Minibinder design review: group II intron-encoded protein LtrA

A tyrosine next to the end of the target chain marks one edge of a largely helical site, lined with leucines and isoleucines and bordered by polar loops. The target is a segment of the group II intron-encoded protein LtrA from Bacilli, and the binder is a 93-residue miniprotein. Every structure and binding effect described here is computed, not measured.

Target sequence: MSQLLDNILSRSNMLDAYNQVRANKGSAGIDGVTIDEIDDYLRKHWRSTKELIKQRKYKPQPVLRVEIPKANGGVRQLGIPTVMDRMIQQAIVQVITRLYC

Starting binder: DDDDDDDDDDEELEELALELMDVDFDDIDKIIKKYAKVFKRKHGLDEDEEDEELDVLIWLVQLLFKFQPYKDEEERKKAAKRFKKIYEKYPKQ

Initially, the binder's third helix lays V56, L57, W59, L60, L63, L64 and F67 along the site, while its E53 hydrogen-bonds to the target's N-terminus. The fourth helix reaches target I96 and that tyrosine, Y100. Each mutant is compared with the parent sequence, meaning the best design so far. All replacements are in the binder.

Mutant 1. D4E with V56A is predicted to improve affinity over the parent sequence. Binder V56 lay against target S2, L4 and L5, whereas alanine only grazes S2 and R56. Binder L60 now reaches target L5, so the smaller side chain may let the helix settle differently. D4E has no lasting contact, but its share cannot be separated. This mutant becomes the parent.

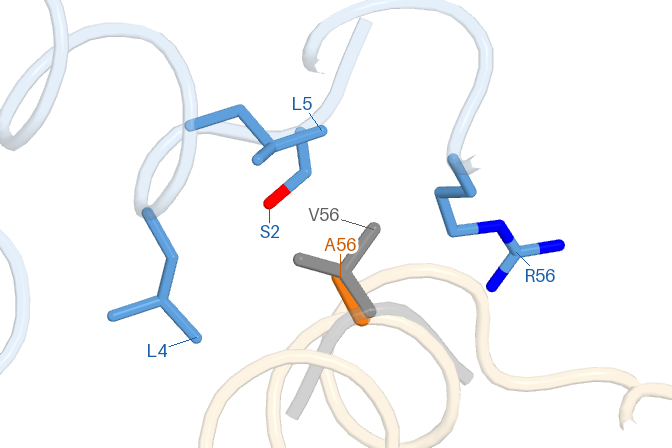
V56A near target S2, L4, L5 and R56, with the old side chain gray, the new one orange and target residues blue. Here and below, any dashes link polar atoms that lie close in one sampled model; the text goes by what most predictions agree on, which may be fewer bonds.

Mutant 2. For E53D, L60A and Y70E, the predicted verdict is much worse. The shorter acid keeps its hydrogen bond to the backbone of target Q3 but loses that of L4. Alanine gives up leucine's close fit against target L4, L5, I8 and I92, and binder position 70 stays clear of the target. Polar and nonpolar contacts thin together, so no single replacement can be blamed.

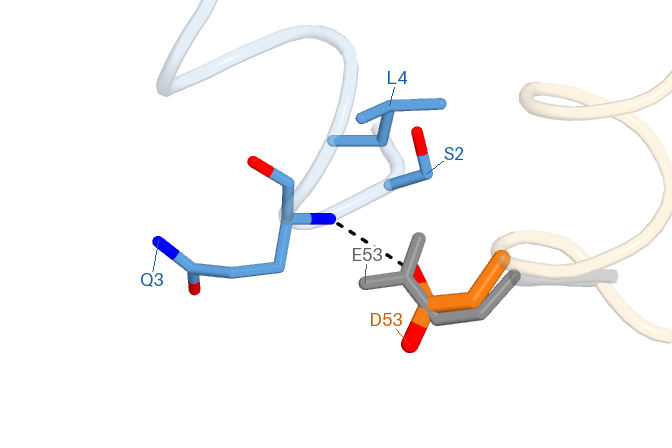
E53D beside target S2, Q3 and L4.

Mutant 3. With F25M, E53D and Q62A, the modelled grip is about as tight as before. Here aspartate bonds to the backbone of both target Q3 and L4, and also to S2, so the shorter acid can serve this spot. Binder M25 picks up target K59, while position 62 remains out of contact. The parent stays.

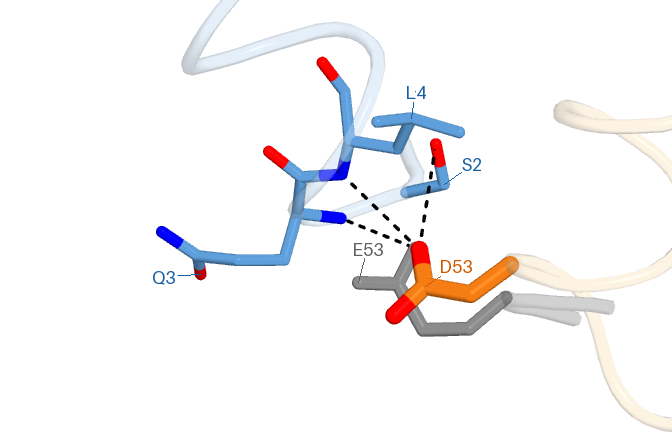
E53D with target S2, Q3 and L4.

Mutant 4. Relative to the parent sequence, E53R with L64M is predicted to strongly disfavor complex formation. No reliable placement emerges, so the new contacts are unknown. Binder E53 accepted hydrogen bonds from backbone amides at the start of a target helix, which arginine's side chain cannot do. That is a plausible cause, though L64M also alters a residue resting on target I92 and V93.

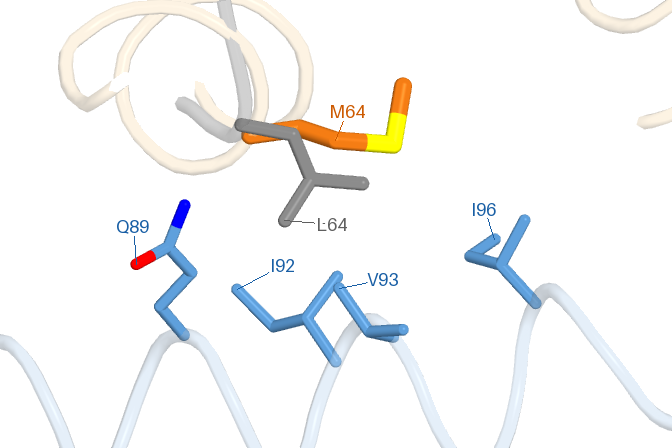
L64M near target Q89, I92, V93 and I96.

Mutant 5. I31V, E73P and P91A bring a large gain in predicted affinity. Binder positions 31 and 73 have no persistent target contact, and P91 only brushed target Y100. Afterwards, binder I86 meets target Y100 and binder F67 meets target Y58. Removing a proline from within the fourth helix and placing one near its start might steady it, but the contacts alone do not explain the size of the gain. All three carry forward.

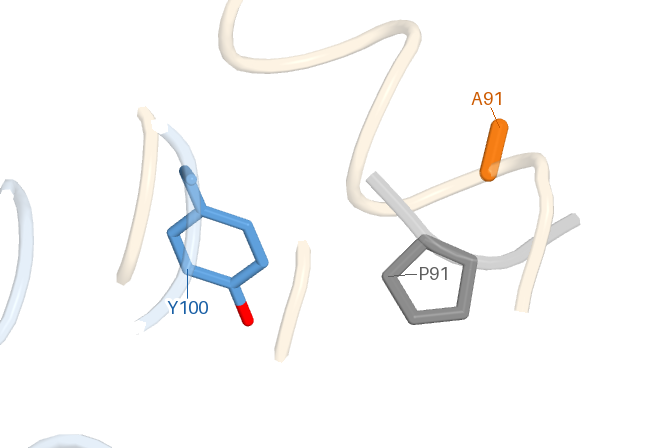
P91A near target Y100.

Mutant 6. With F25M, E53D and F67M, computed binding strength grows. Binder M25 keeps phenylalanine's contact with target K59, and D53 adds a hydrogen bond to target S2. Binder M67 trades target Y58 for I88 while retaining P60, D85 and Q89. Elsewhere, binder D24 forms a salt bridge with target K59, and binder Q68 reaches target P81. The credit belongs to the set, which becomes the parent.

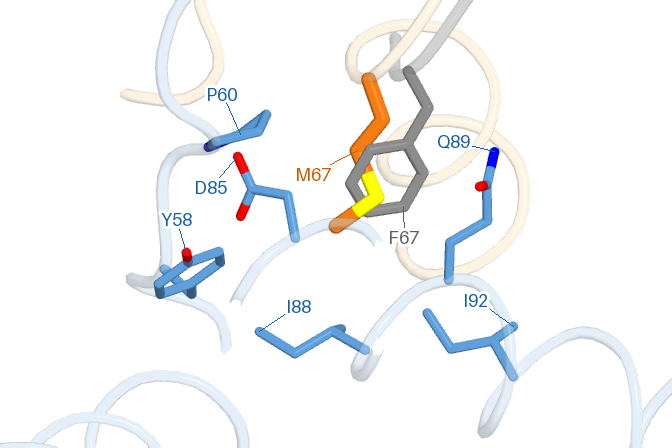
F67M among target Y58, P60, D85, I88, Q89 and I92.

Mutant 7. I28L, D48E and Y70E produce no real departure from the parent's predicted affinity. None of these positions holds a target contact before or after. The salt bridge from binder D24 and the contacts of binder Q68 disappear, suggesting that these peripheral interactions are dispensable. The parent is unchanged.

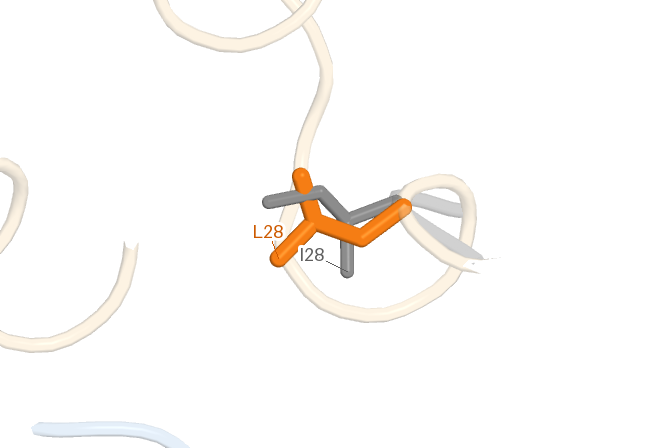
I28L, with no target residue close enough to draw.

Mutant 8. F39V, Y70E and K71M can be summed up as far worse in the prediction. Binder E70 gains a salt bridge with target R65, while positions 39 and 71 stay off the interface. Binder L63 loses target I92, and peripheral bonds break. Shrinking F39 may weaken the binder's own core, an untested inference. A new charge pair evidently does not guarantee a better design.

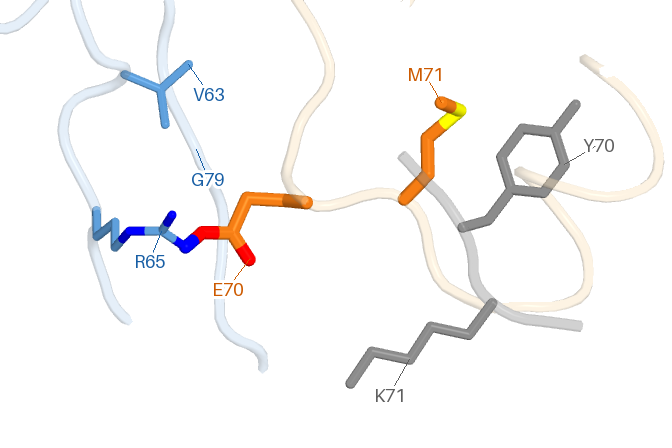
Y70E and K71M near target V63, R65 and G79, with the old binder laid onto the new pose.

Mutant 9. The expected grip of D53S, L63R and Q68A is much looser, and the complex cannot be modelled with confidence. In the parent, binder D53 caps the target's first helix, L63 sits against target Y58, P60 and I92, and Q68 bonds to the backbone of target G79. Losing the acid or pushing a charge into a nonpolar patch could each be costly.

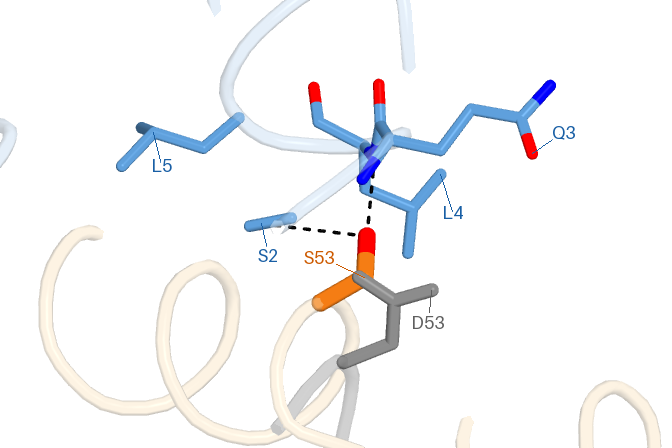
D53S beside target S2, Q3, L4 and L5.

Mutant 10. D55E, L60A and Y70E seem, in the model, to leave complex formation unaffected. The longer E55 turns a glancing contact with target R56 into a salt bridge, and E70 has no steady partner. Binder A60 only skims target I8 and I92, but binder W59 now reaches target L5, perhaps covering part of the vacated surface. None is adopted.

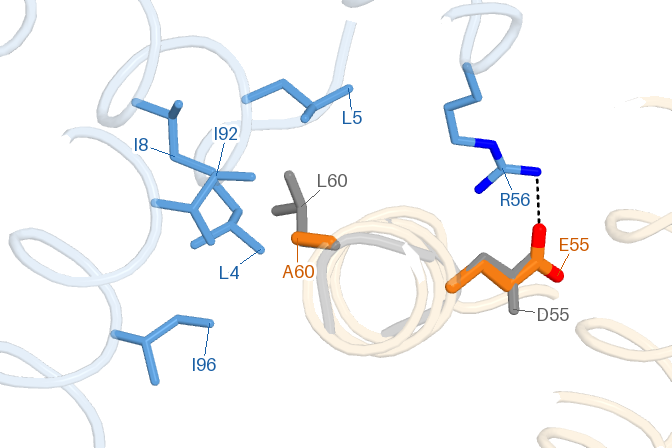
L60A and D55E with target L4, L5, I8, R56, I92 and I96.

Mutant 11. D8E with M67F gives parity in predicted affinity, and the parent stays. Binder position 8 makes no contact. Phenylalanine keeps methionine's partners and adds target Y58. Either hydrophobic side chain appears to suit position 67, which argues against F67M alone explaining the gain in mutant 6.

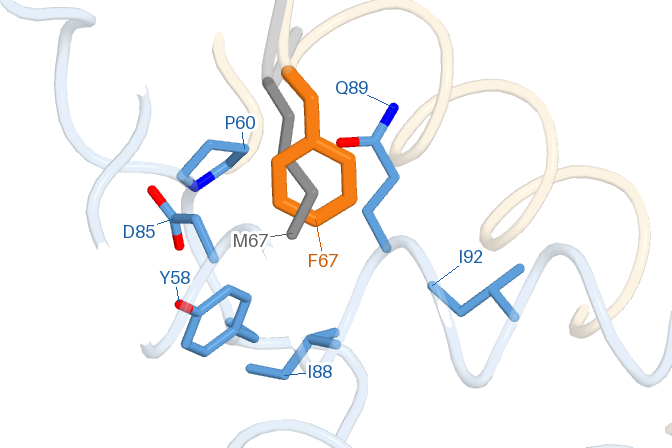
M67F among target Y58, P60, D85, I88, Q89 and I92.

Mutant 12. For L57W, L63W and M67Y, computed binding strength shrinks sharply. Binder W57 abandons target L4, I96 and Y100 and merely grazes M1. Binder W63 spreads onto target D85, I88 and Q89, while Y67 hydrogen-bonds to target D85 and the Q61 backbone. The binder shifts and loses its hold on target K59. The combined bulk probably exceeds what the site accommodates in the original orientation.

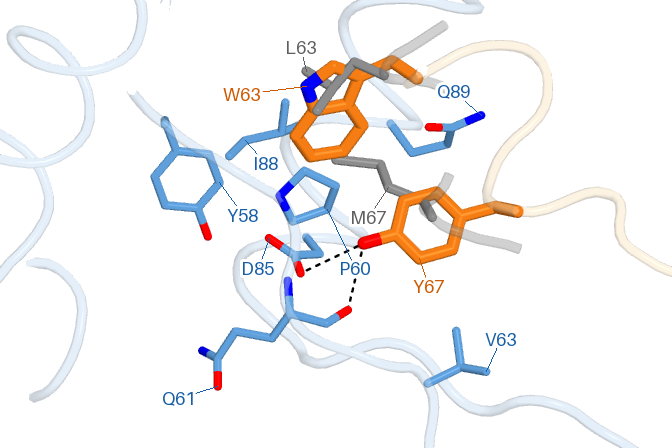
M67Y and L63W with target Y58, P60, Q61, V63, D85, I88 and Q89.

Mutant 13. E52D, L57I and W59A cause a steep decline in predicted affinity from the parent sequence. Binder I57 keeps leucine's partners, and position 52 remains marginal. Binder W59 covered target I53, R56 and Y58, whereas alanine reaches only R56. Losing that broad ring is the likeliest cause, although it is not tested alone.

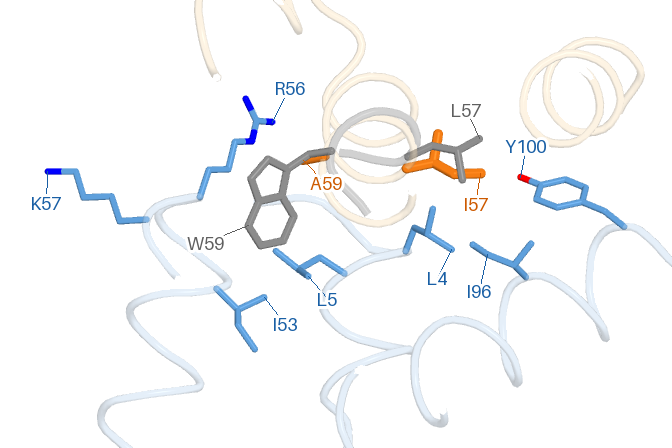
L57I and W59A with target L4, L5, I53, R56, K57, I96 and Y100.

Mutant 14. The computed verdict on L60M, K66E and Y90L is much worse. Binder M60 retains leucine's contacts, and E66 moves closer to target P60. Binder Y90 lay against target Y100, but leucine meets L99 instead, and binder L57 also loses Y100. Poorer coverage of that tyrosine may account for the drop.

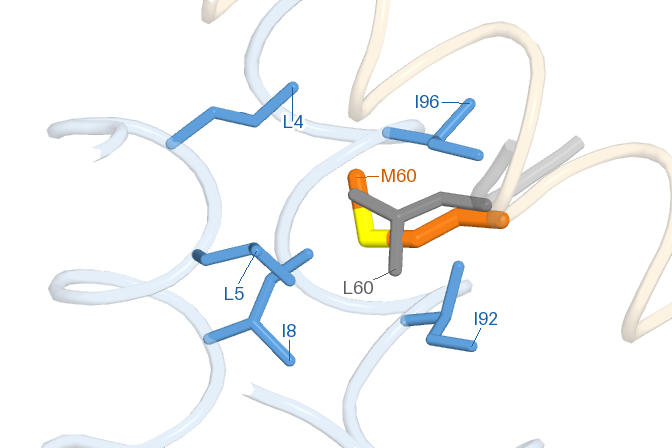
L60M among target L4, L5, I8, I92 and I96.

Mutant 15. With E52L, K66M and Y90H, the predicted grip is far looser, and no dependable arrangement is found. In the parent, binder E52 only brushes target M1 and S2, and K66 brushes target P60. Binder Y90 has the firmest contact, with target Y100. Its loss is again a suspect, though the other replacements may contribute.

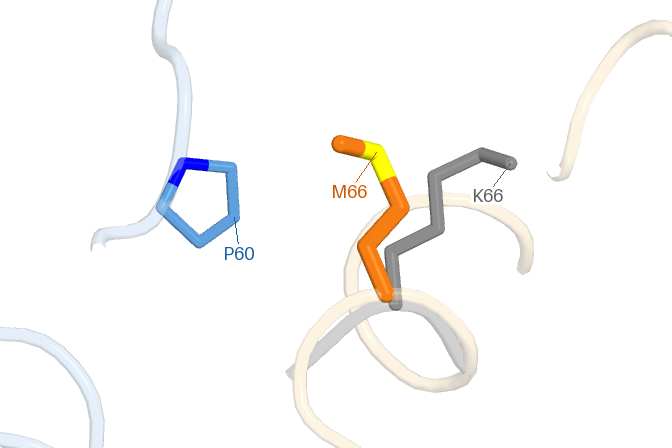
K66M near target P60.

Mutant 16. L60A with Y70E is predicted to leave complex formation much as it is in the parent, which stays. Binder A60 again loses most of leucine's packing, W59 reaches target L5, and E70 stays clear. This matches mutant 10 without D55E, so that salt bridge adds little. Mutant 2 carried the same pair on an earlier parent, suggesting that tolerance depends on the surrounding sequence.

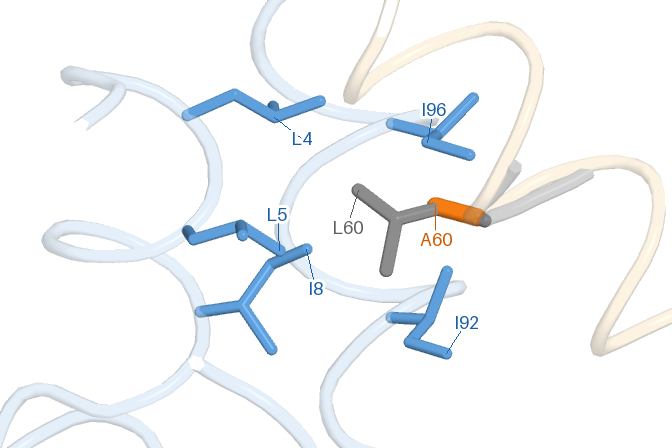
L60A among target L4, L5, I8, I92 and I96.

Mutant 17. A56Q, L57Y and V61I give a large loss of predicted affinity. Binder Q56 leaves target L5 for R56, and Y57 keeps target L4 but loses I96 and Y100. Binder position 61 remains barely in reach of target I96. Binder D53 also loses its bonds to target S2 and Q3, as though the larger side chains pry this end of the helix away.

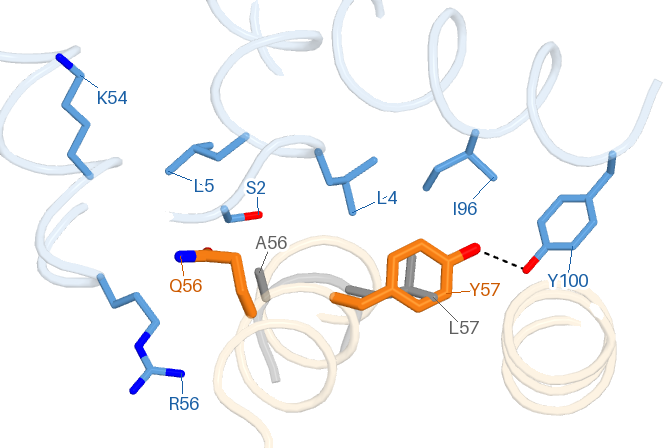
L57Y and A56Q with target S2, L4, L5, K54, R56, I96 and Y100.

The best design overall is mutant 6, predicted to bind far better than the start, with a confidently modelled interface. It carries D4E, F25M, I31V, E53D, V56A, F67M, E73P and P91A.

Final binder: DDDEDDDDDDEELEELALELMDVDMDDIDKVIKKYAKVFKRKHGLDEDEEDEDLDALIWLVQLLFKMQPYKDPEERKKAAKRFKKIYEKYAKQ

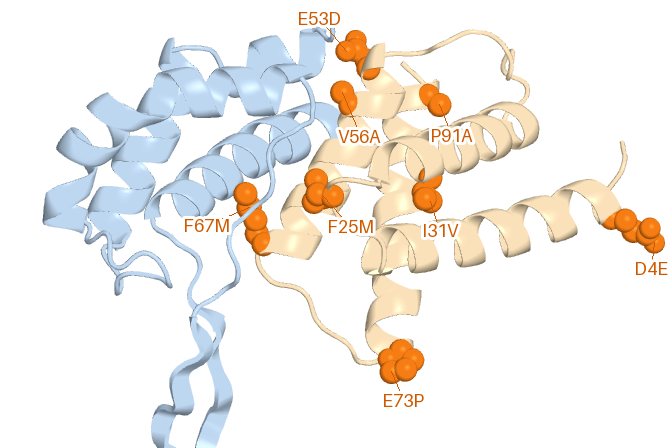
The final complex, with the target pale blue, the binder pale orange and side chains that differ from the start as orange spheres.

The predictions favor a hydrophobic helix held at the target's N-terminus by an acid, aspartate or glutamate, at binder position 53. Along that helix they favor a small residue at 56, leucine at 57 against target L4, I96 and Y100, and tryptophan at 59 over target I53, R56 and Y58. Leucines at binder 63 and 64 cover target I92, and methionine or phenylalanine serves at 67. Binder L60 fills the space beside target L4, L5 and I8, though alanine is tolerated in the final background. On the fourth helix, the favored designs keep binder I86 and Y90 against target Y100, with P73 and A91 as possible structural support.

Because replacements came in groups, the cautions are inferences. The predictions disfavor designs that remove the acid at binder 53, put large rings at 57, put arginine or tryptophan at 63, or give up W59 or Y90. Extra salt bridges at the rim bring no predicted benefit in these mutants, so preserving the helix cap and the nonpolar fit comes first.